The binding site on this target, a DUF5606 domain-containing protein from Bacteroidota, asks a binder to cover nonpolar side chains while accommodating the charges beside them. Tyr18, Met26 and Met41 offer surface for packing, but Lys5, Lys21 and Asp50 lie in the same site, along with a polar loop that includes Asn42, Ser43 and His44.

Target sequence: MTLNKILSVSGKPGLYRYVAKARNGMIIEPLAGGGKLSIPMNSHVSTLADISIYTNGGEKPLHEVLDAACEHDQAIRALNIKKDTQQVQELFRQIVPDYQEHRVYLNDMQKVMRWYVLLRDAGIDSFAPETPTEGVDQS

Starting binder, an 89-residue minibinder: SNEEKEELIEFLEQLAKVYIEKGYVPPDKEEMFKEIFNFIKKLLENVKSREDLKKVEKELEKLASNPKIYGMIRTFSRLILMTVERVLQ

Folding the sequences together gives this model.
Amino acid sequence: MTLNKILSVSGKPGLYRYVAKARNGMIIEPLAGGGKLSIPMNSHVSTLADISIYTNGGEKPLHEVLDAACEHDQAIRALNIKKDTQQVQELFRQIVPDYQEHRVYLNDMQKVMRWYVLLRDAGIDSFAPETPTEGVDQS
Amino acid sequence: SNEEKEELIEFLEQLAKVYIEKGYVPPDKEEMFKEIFNFIKKLLENVKSREDLKKVEKELEKLASNPKIYGMIRTFSRLILMTVERVLQ
């Protein structure tokens, strides 16, 4: 659900939420806050719900990777993601033990970890696409 | 309003054109894409009330969540869904 509405835009860092259509494009807003911006209709946009990580068994949906990353929250936040490259790789191996080493590169790992932090800082605590067995819960 | 409906249909058509021109829909999925596009377009064309638009929202949610639909076509449906949700706010 939540990843259904979060966008990655090619050539732009960070994550965005959809705001509105524009005449010849879309209006989006950075997840971390700040000002809205307009992107052209022909921009390459993906929802995070449609992103997967290559594994030896095929592909793993991003939401499963992000859920596994929750068990490593403190370790991820302790990293300098840009500089601690060996530690990033070692931690990513713990999160996705069967990632395909010849298709998943350091830059991909760093991007996933940066997305994890952005999503959690935005208050997104559940990455599963749906909760079909829970329906309505008491609060 | 009728103006909001026309804007949604225009957005639908513009996005579909991009998907075809950019090749996001492989040749063996083009018929599926056409069927889904026409289905959404007819739903929007028949909107006369806010309740009708909420029905369109529910149908778009089904499309975006259907694992038998090709992933980029699900993304297409999801972008339309988010635009409909904005209008309903």

The binder meets the target mainly through helices 1 and 4. All structures and effects on binding described here are computed, not measured. Each variant carries substitutions in the binder and is compared with the reference, the best design up to that point.

Variant 1 changes tyrosine 24 to tryptophan, in the loop after helix 1, where the tyrosine packs against target His44. It is a better predicted binder and becomes the reference. Trp24 reaches target Asn42 and Ser43 as well as His44, and binder Leu15 gains contact with target Met41. The larger ring probably covers the target loop more fully.

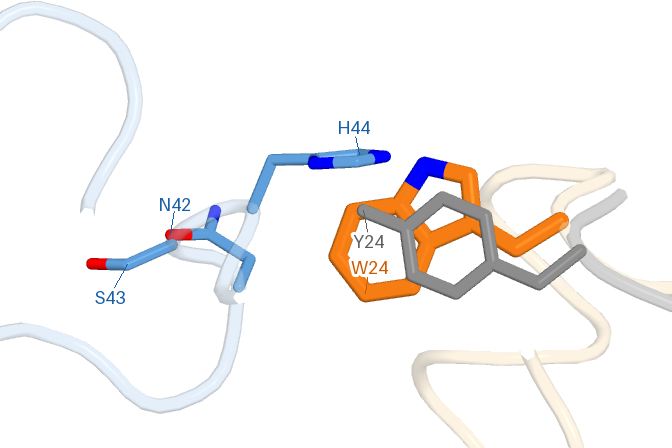
Tyrosine 24 to tryptophan beside Asn42, Ser43 and His44, with the old side chain gray, the new one orange and target residues blue. The close-ups each come from a single predicted structure, whose polar contacts are dashed; some don't hold up in repeat predictions, and the text doesn't count them.

Variant 2 alters helix 4: arginine 74 to tyrosine, arginine 78 to lysine and leucine 79 to phenylalanine. Both arginines form salt bridges with target Asp50, Arg78 also touches target Asn4 and Thr47, and Leu79 rests on target Met26. The predicted loss is large, and no reliable binding mode emerges. A lost charge pair at 74 or crowding at 79 could be responsible.

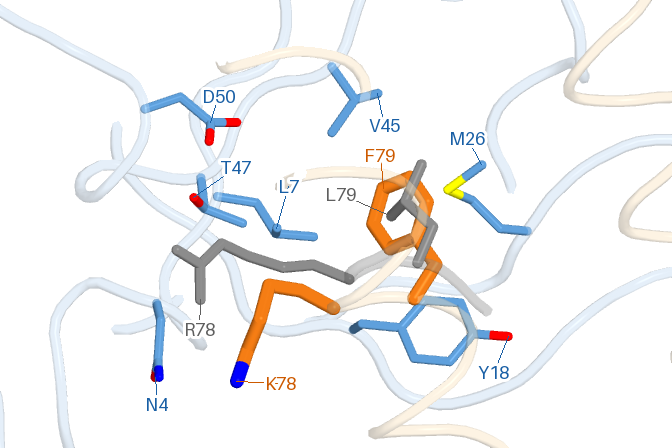
Arginine 78 to lysine and leucine 79 to phenylalanine, near target Asn4, Tyr18, Met26, Thr47 and Asp50.

Variant 3 combines aspartate 28 to glutamate, glycine 71 to alanine and arginine 78 to lysine. Asp28 has no persistent target contact, Gly71 grazes target Asp50, and Arg78 engages target Asn4, Thr47 and Asp50. The modelled interaction gets stronger, and all three substitutions carry forward. Lys78 keeps the salt bridge and the hydrogen bond to Asn4 and adds one to Thr47, while binder Leu79 gains contact with target Tyr18. Neither Glu28 nor Ala71 holds a steady contact here, though alanine may stabilize helix 4. Credit cannot be divided, but lysine alone is unlikely to explain variant 2.

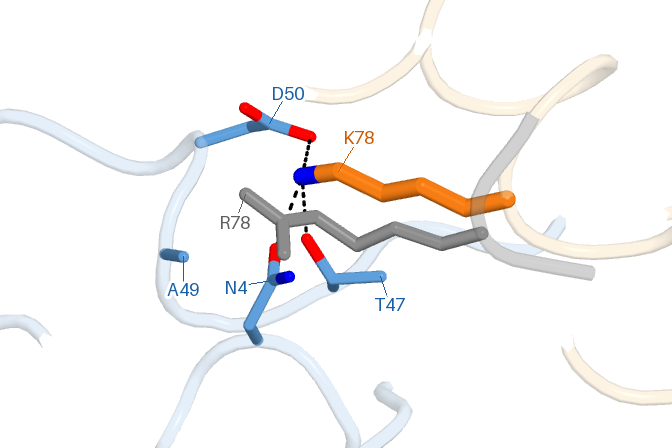
Arginine 78 to lysine, with target Asn4, Thr47, Ala49 and Asp50.

Variant 4 changes glutamate 7 to methionine, leucine 15 to isoleucine and valine 18 to aspartate, all in helix 1. Glu7 pairs with target Lys21, Leu15 and Val18 lie against target Met41, and Val18 also meets target Asn42. It scores far below the reference, with no dependable predicted placement. Removing a salt bridge and putting a charge beside methionine are both plausible costs.

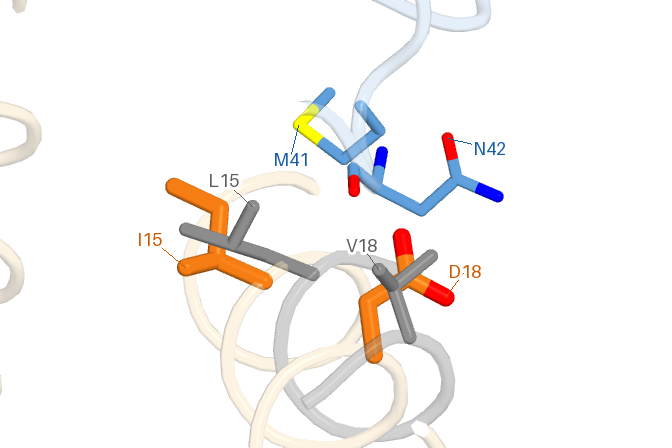
Valine 18 to aspartate and leucine 15 to isoleucine, beside target Met41 and Asn42.

Variant 5 introduces glutamine 14 to phenylalanine, leucine 15 to serine and tryptophan 24 to serine. Gln14 hydrogen-bonds to the backbone of target Arg23 and, like Leu15, touches target Met41, while Trp24 covers the target's Asn42–His44 loop. It is a much poorer predicted binder whose position is unresolved. The serines probably supply too little packing surface, and phenylalanine cannot make the hydrogen bond.

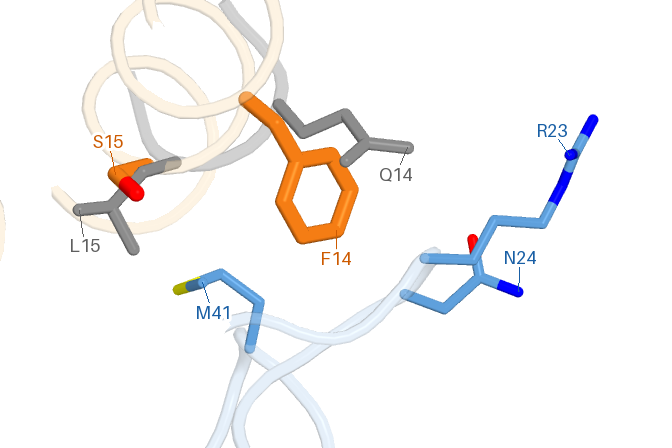
Glutamine 14 to phenylalanine and leucine 15 to serine, near target Arg23, Asn24 and Met41.

Variant 6 changes tyrosine 70 to lysine, methionine 72 to isoleucine and methionine 82 to phenylalanine. Tyr70, in a loop, has no lasting target contact, whereas Met72 meets target His44 and Met82 lies against target Lys5 and Tyr18. It is predicted to bind more tightly and becomes the reference. Lys70 stays clear of the target, Ile72 only brushes His44, and Phe82 keeps both partners. A flat ring may fit better against the tyrosine and the lysine's hydrocarbon stem, although this substitution is not isolated.

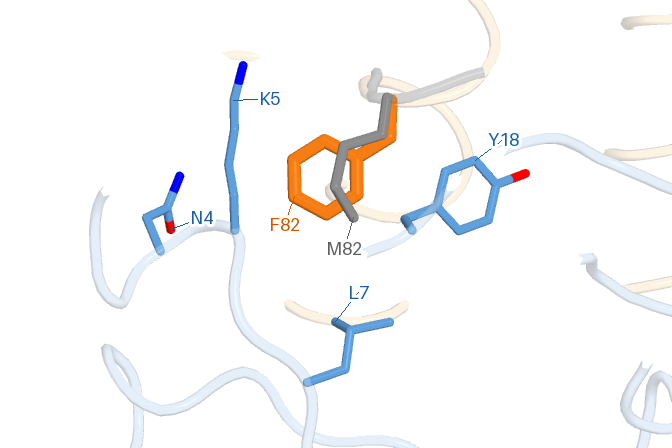
Methionine 82 to phenylalanine, with target Asn4, Lys5, Leu7 and Tyr18.

Variant 7 changes only tryptophan 24 to histidine, replacing the ring that spans target Asn42, Ser43 and His44. The modelled interaction gets much weaker, and the arrangement of the complex becomes uncertain. Histidine is smaller and more polar than tryptophan or tyrosine, which suggests that this position needs a broad, largely nonpolar face.

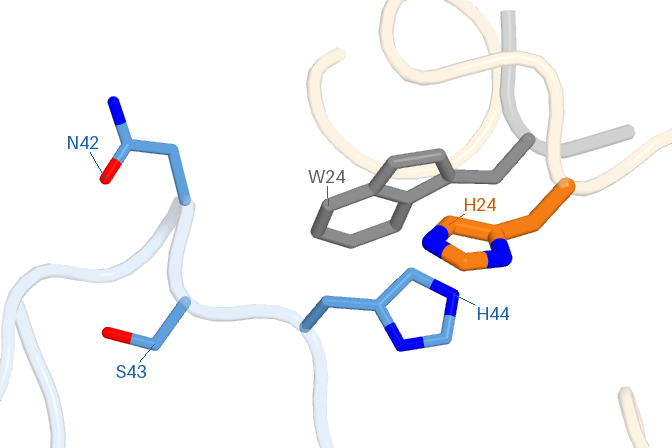
Tryptophan 24 to histidine, overlaid on the reference pose beside target Asn42, Ser43 and His44.

Variant 8 pairs serine 1 to glycine, at the N terminus, with phenylalanine 39 to tyrosine, in helix 2. Neither original residue steadily touches the target. The result is a predicted gain, and both substitutions enter the reference. The new residues also stay off the interface, so contacts do not explain the improvement.

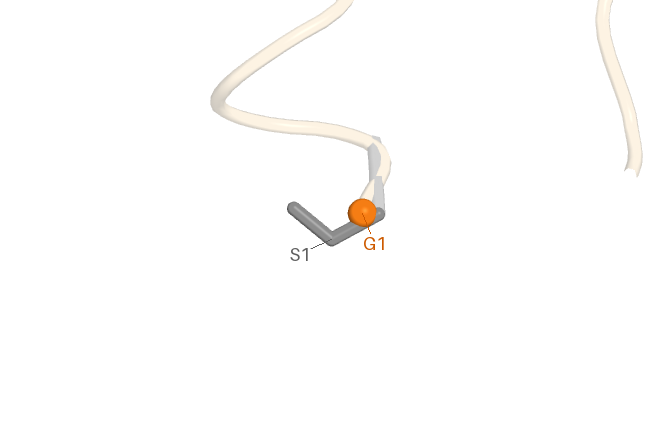
Serine 1 to glycine, with no target residue close enough to be drawn.

Variant 9 changes leucine 8 to aspartate, at a helix 1 position that only skims target Lys21. It is predicted to bind far more weakly and has no well-defined placement. So slight a contact hardly explains the loss. Leucine may instead support the binder's own helix packing, which a charged side chain would disturb.

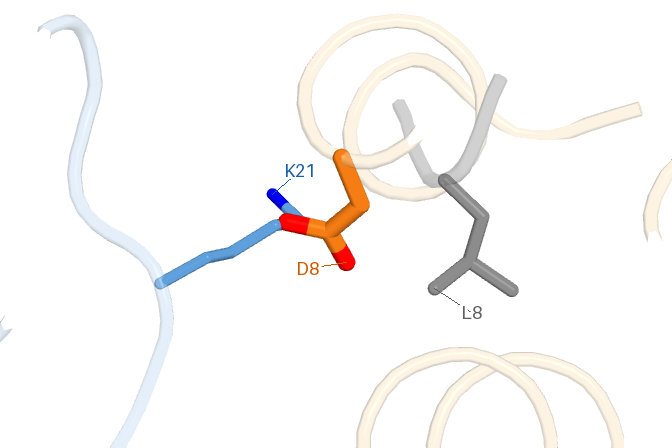
Leucine 8 to aspartate, overlaid on the reference pose near target Lys21.

Variant 10 combines leucine 8 to methionine, lysine 22 to valine and glutamate 85 to leucine. Leu8 lightly touches target Lys21, Lys22 rests on target Asn42, and Glu85 forms a salt bridge with target Lys5. It scores well below the reference, without a trustworthy model of the complex. Leucine cannot pair with Lys5 and valine may fall short of Asn42, but the effects are inseparable.

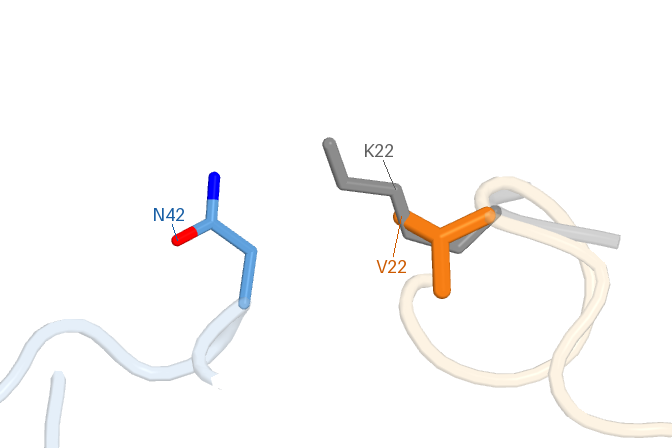
Lysine 22 to valine, overlaid on the reference pose beside target Asn42.

Variant 11 changes isoleucine 72 to glutamate, phenylalanine 82 to glutamate and arginine 86 to isoleucine. These helix 4 residues respectively brush target His44, pack against target Lys5 and Tyr18, and hydrogen-bond to the backbone of target Val19. A large predicted loss follows, and the binding mode is unresolved. Despite the nearby lysine, glutamate at 82 may be a poor replacement for nonpolar packing, and isoleucine offers no side-chain hydrogen bond.

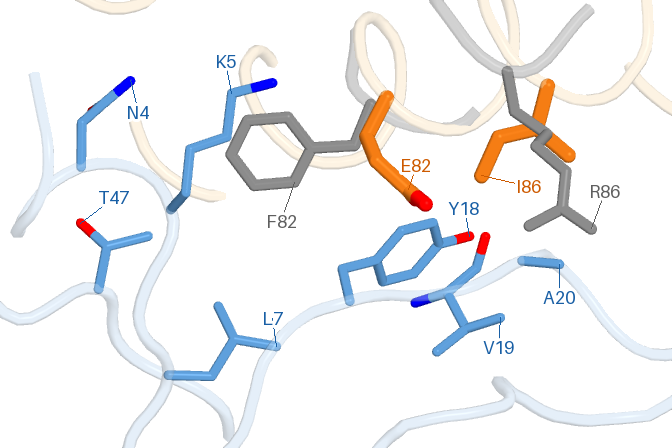
Phenylalanine 82 to glutamate and arginine 86 to isoleucine, overlaid on the reference pose near target Lys5, Tyr18 and Val19.

Variant 12 introduces glutamate 7 to aspartate, phenylalanine 11 to leucine and proline 67 to lysine. Glu7 pairs with target Lys21, Phe11 packs against target Lys21, Met26 and Met41, and the loop residue Pro67 has no steady contact. It is a much poorer predicted binder. Asp7 scarcely reaches Lys21, which now pairs with binder Glu10, Leu11 loses Met26, and Lys67 grazes target Ala49. Binder Trp24 also loses target Asn42, and binder Thr83 loses Lys21. The smaller side chains at 7 and 11 seem to loosen the wider interface.

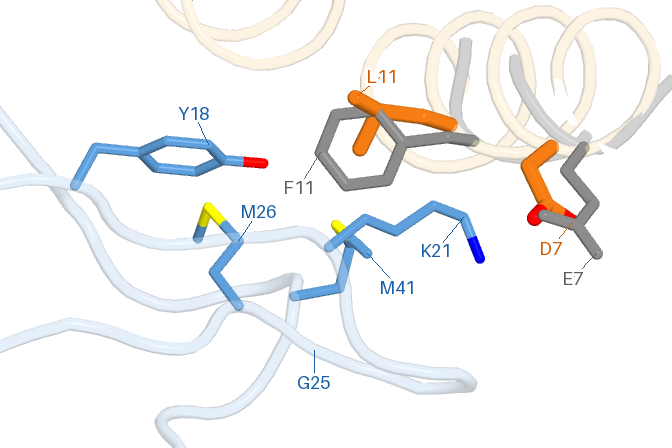
Phenylalanine 11 to leucine and glutamate 7 to aspartate, near target Lys21, Met26 and Met41.

Variant 13 changes glutamate 7 to alanine and arginine 86 to leucine, residues that bond to target Lys21 and the target Val19 backbone, respectively. The modelled interaction weakens sharply, leaving no credible pose. Neither replacement can make its predecessor's polar interaction, which likely contributes.

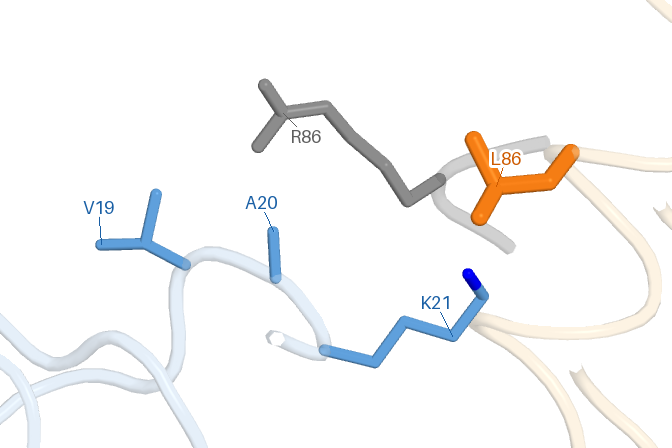
Arginine 86 to leucine, overlaid on the reference pose near target Val19, Ala20 and Lys21.

Variant 14 pairs phenylalanine 11 to isoleucine with tryptophan 24 to serine. Phe11 contacts target Lys21, Met26 and Met41, and Trp24 lies along the target's Asn42–His44 loop. It is predicted to bind much more weakly, in an uncertain orientation. Both positions lose aromatic bulk, a probable cost given variants 7 and 12.

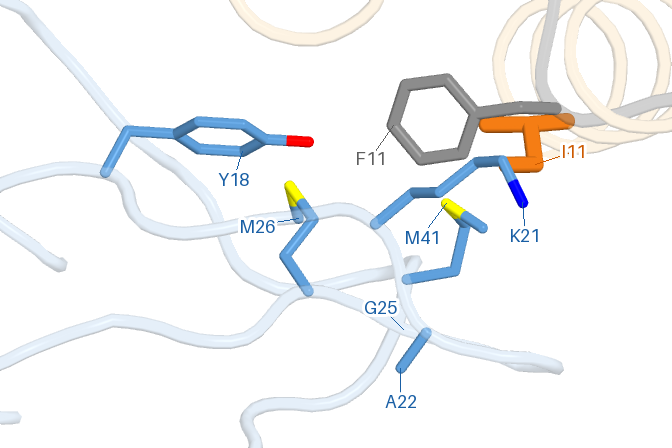
Phenylalanine 11 to isoleucine, overlaid on the reference pose near target Lys21, Met26 and Met41.

Variant 15 changes leucine 8 to methionine and lysine 22 to leucine, where the original residues skim target Lys21 and rest on target Asn42, respectively. It scores far below the reference and cannot be placed reliably. As in variant 10, methionine at 8 accompanies a nonpolar residue at 22, so either could be responsible.

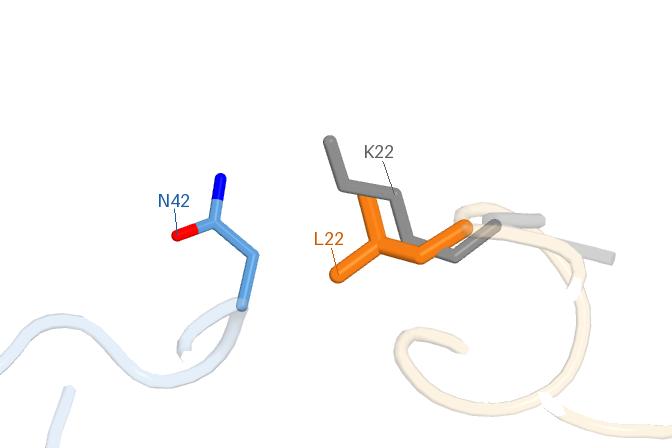
Lysine 22 to leucine, overlaid on the reference pose beside target Asn42.

Variant 16 combines glutamate 7 to methionine, threonine 75 to serine and phenylalanine 82 to leucine. Glu7 pairs with target Lys21, Thr75 lightly touches target Val45, Ser46, Thr47 and Asp50, and Phe82 packs against target Lys5 and Tyr18. The predicted loss is large. Met7 meets Lys21 without a charge pair, Ser75 hydrogen-bonds to the Val45 backbone, and Leu82 keeps both partners. However, the binder shifts, breaking the salt bridge from its Arg74 to Asp50 and the hydrogen bonds from its Lys78 to target Asn4 and Thr47. The new bond apparently cannot compensate.

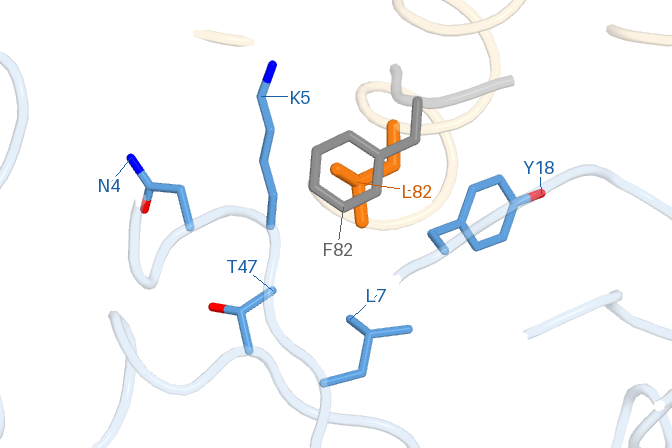
Phenylalanine 82 to leucine, with target Asn4, Lys5, Leu7, Tyr18 and Thr47.

Variant 17 changes glutamate 3 to lysine, phenylalanine 37 to glutamine and arginine 86 to lysine. Only Arg86 has a steady target contact, its hydrogen bond to the Val19 backbone. Predicted binding is essentially unchanged, and the reference stays. Lys3 and Gln37 remain off the interface, Lys86 merely grazes Val19, and binder Gln14 loses its bond to target Arg23. Those two backbone hydrogen bonds therefore seem dispensable in this context.

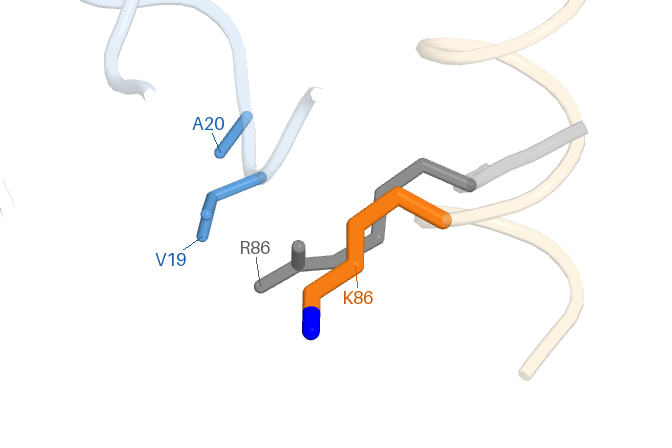
Arginine 86 to lysine, beside target Val19 and Ala20.

The best design is variant 8, which accumulates the substitutions of variants 1, 3, 6 and 8. It is a far better predicted binder than the starting design, and its interface is modelled with confidence.

Final binder: GNEEKEELIEFLEQLAKVYIEKGWVPPEKEEMFKEIFNYIKKLLENVKSREDLKKVEKELEKLASNPKIKAIIRTFSKLILFTVERVLQ

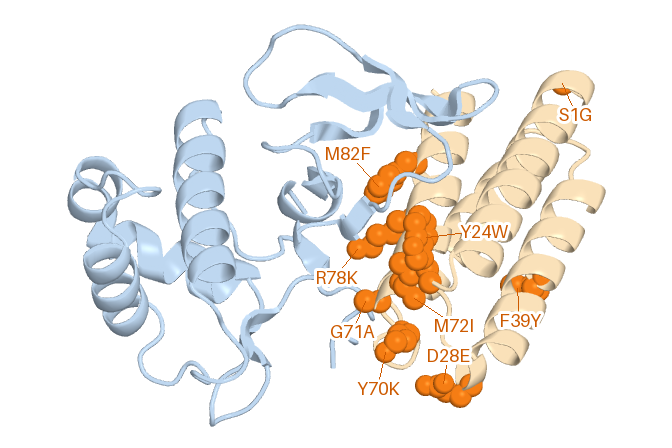
The final complex, with the target pale blue, the binder pale orange and side chains that differ from the start as orange spheres.

Against this target, the predictions favor large aromatic side chains set among complementary charges. The clearest case, supported by single substitutions, is binder Trp24 over the target's Asn42–His44 loop. They also favor Phe11 against target Lys21, Met26 and Met41, Phe82 against target Lys5 and Tyr18, and nonpolar Leu15, Val18 and Leu79 beside the target's methionines. Around this packing, they favor binder Glu7 and Glu85 opposite target Lys21 and Lys5, with binder Arg74 and Lys78 at target Asp50. Position 86 accepts arginine or lysine, and Leu8 and Lys22 are best retained.

The predictions argue against shrinking the aromatic residues, placing acids at 8, 18 or 82, shortening Glu7, and replacing interface charges with nonpolar groups. Apart from positions 8 and 24, these preferences rest on combined substitutions and are less certain.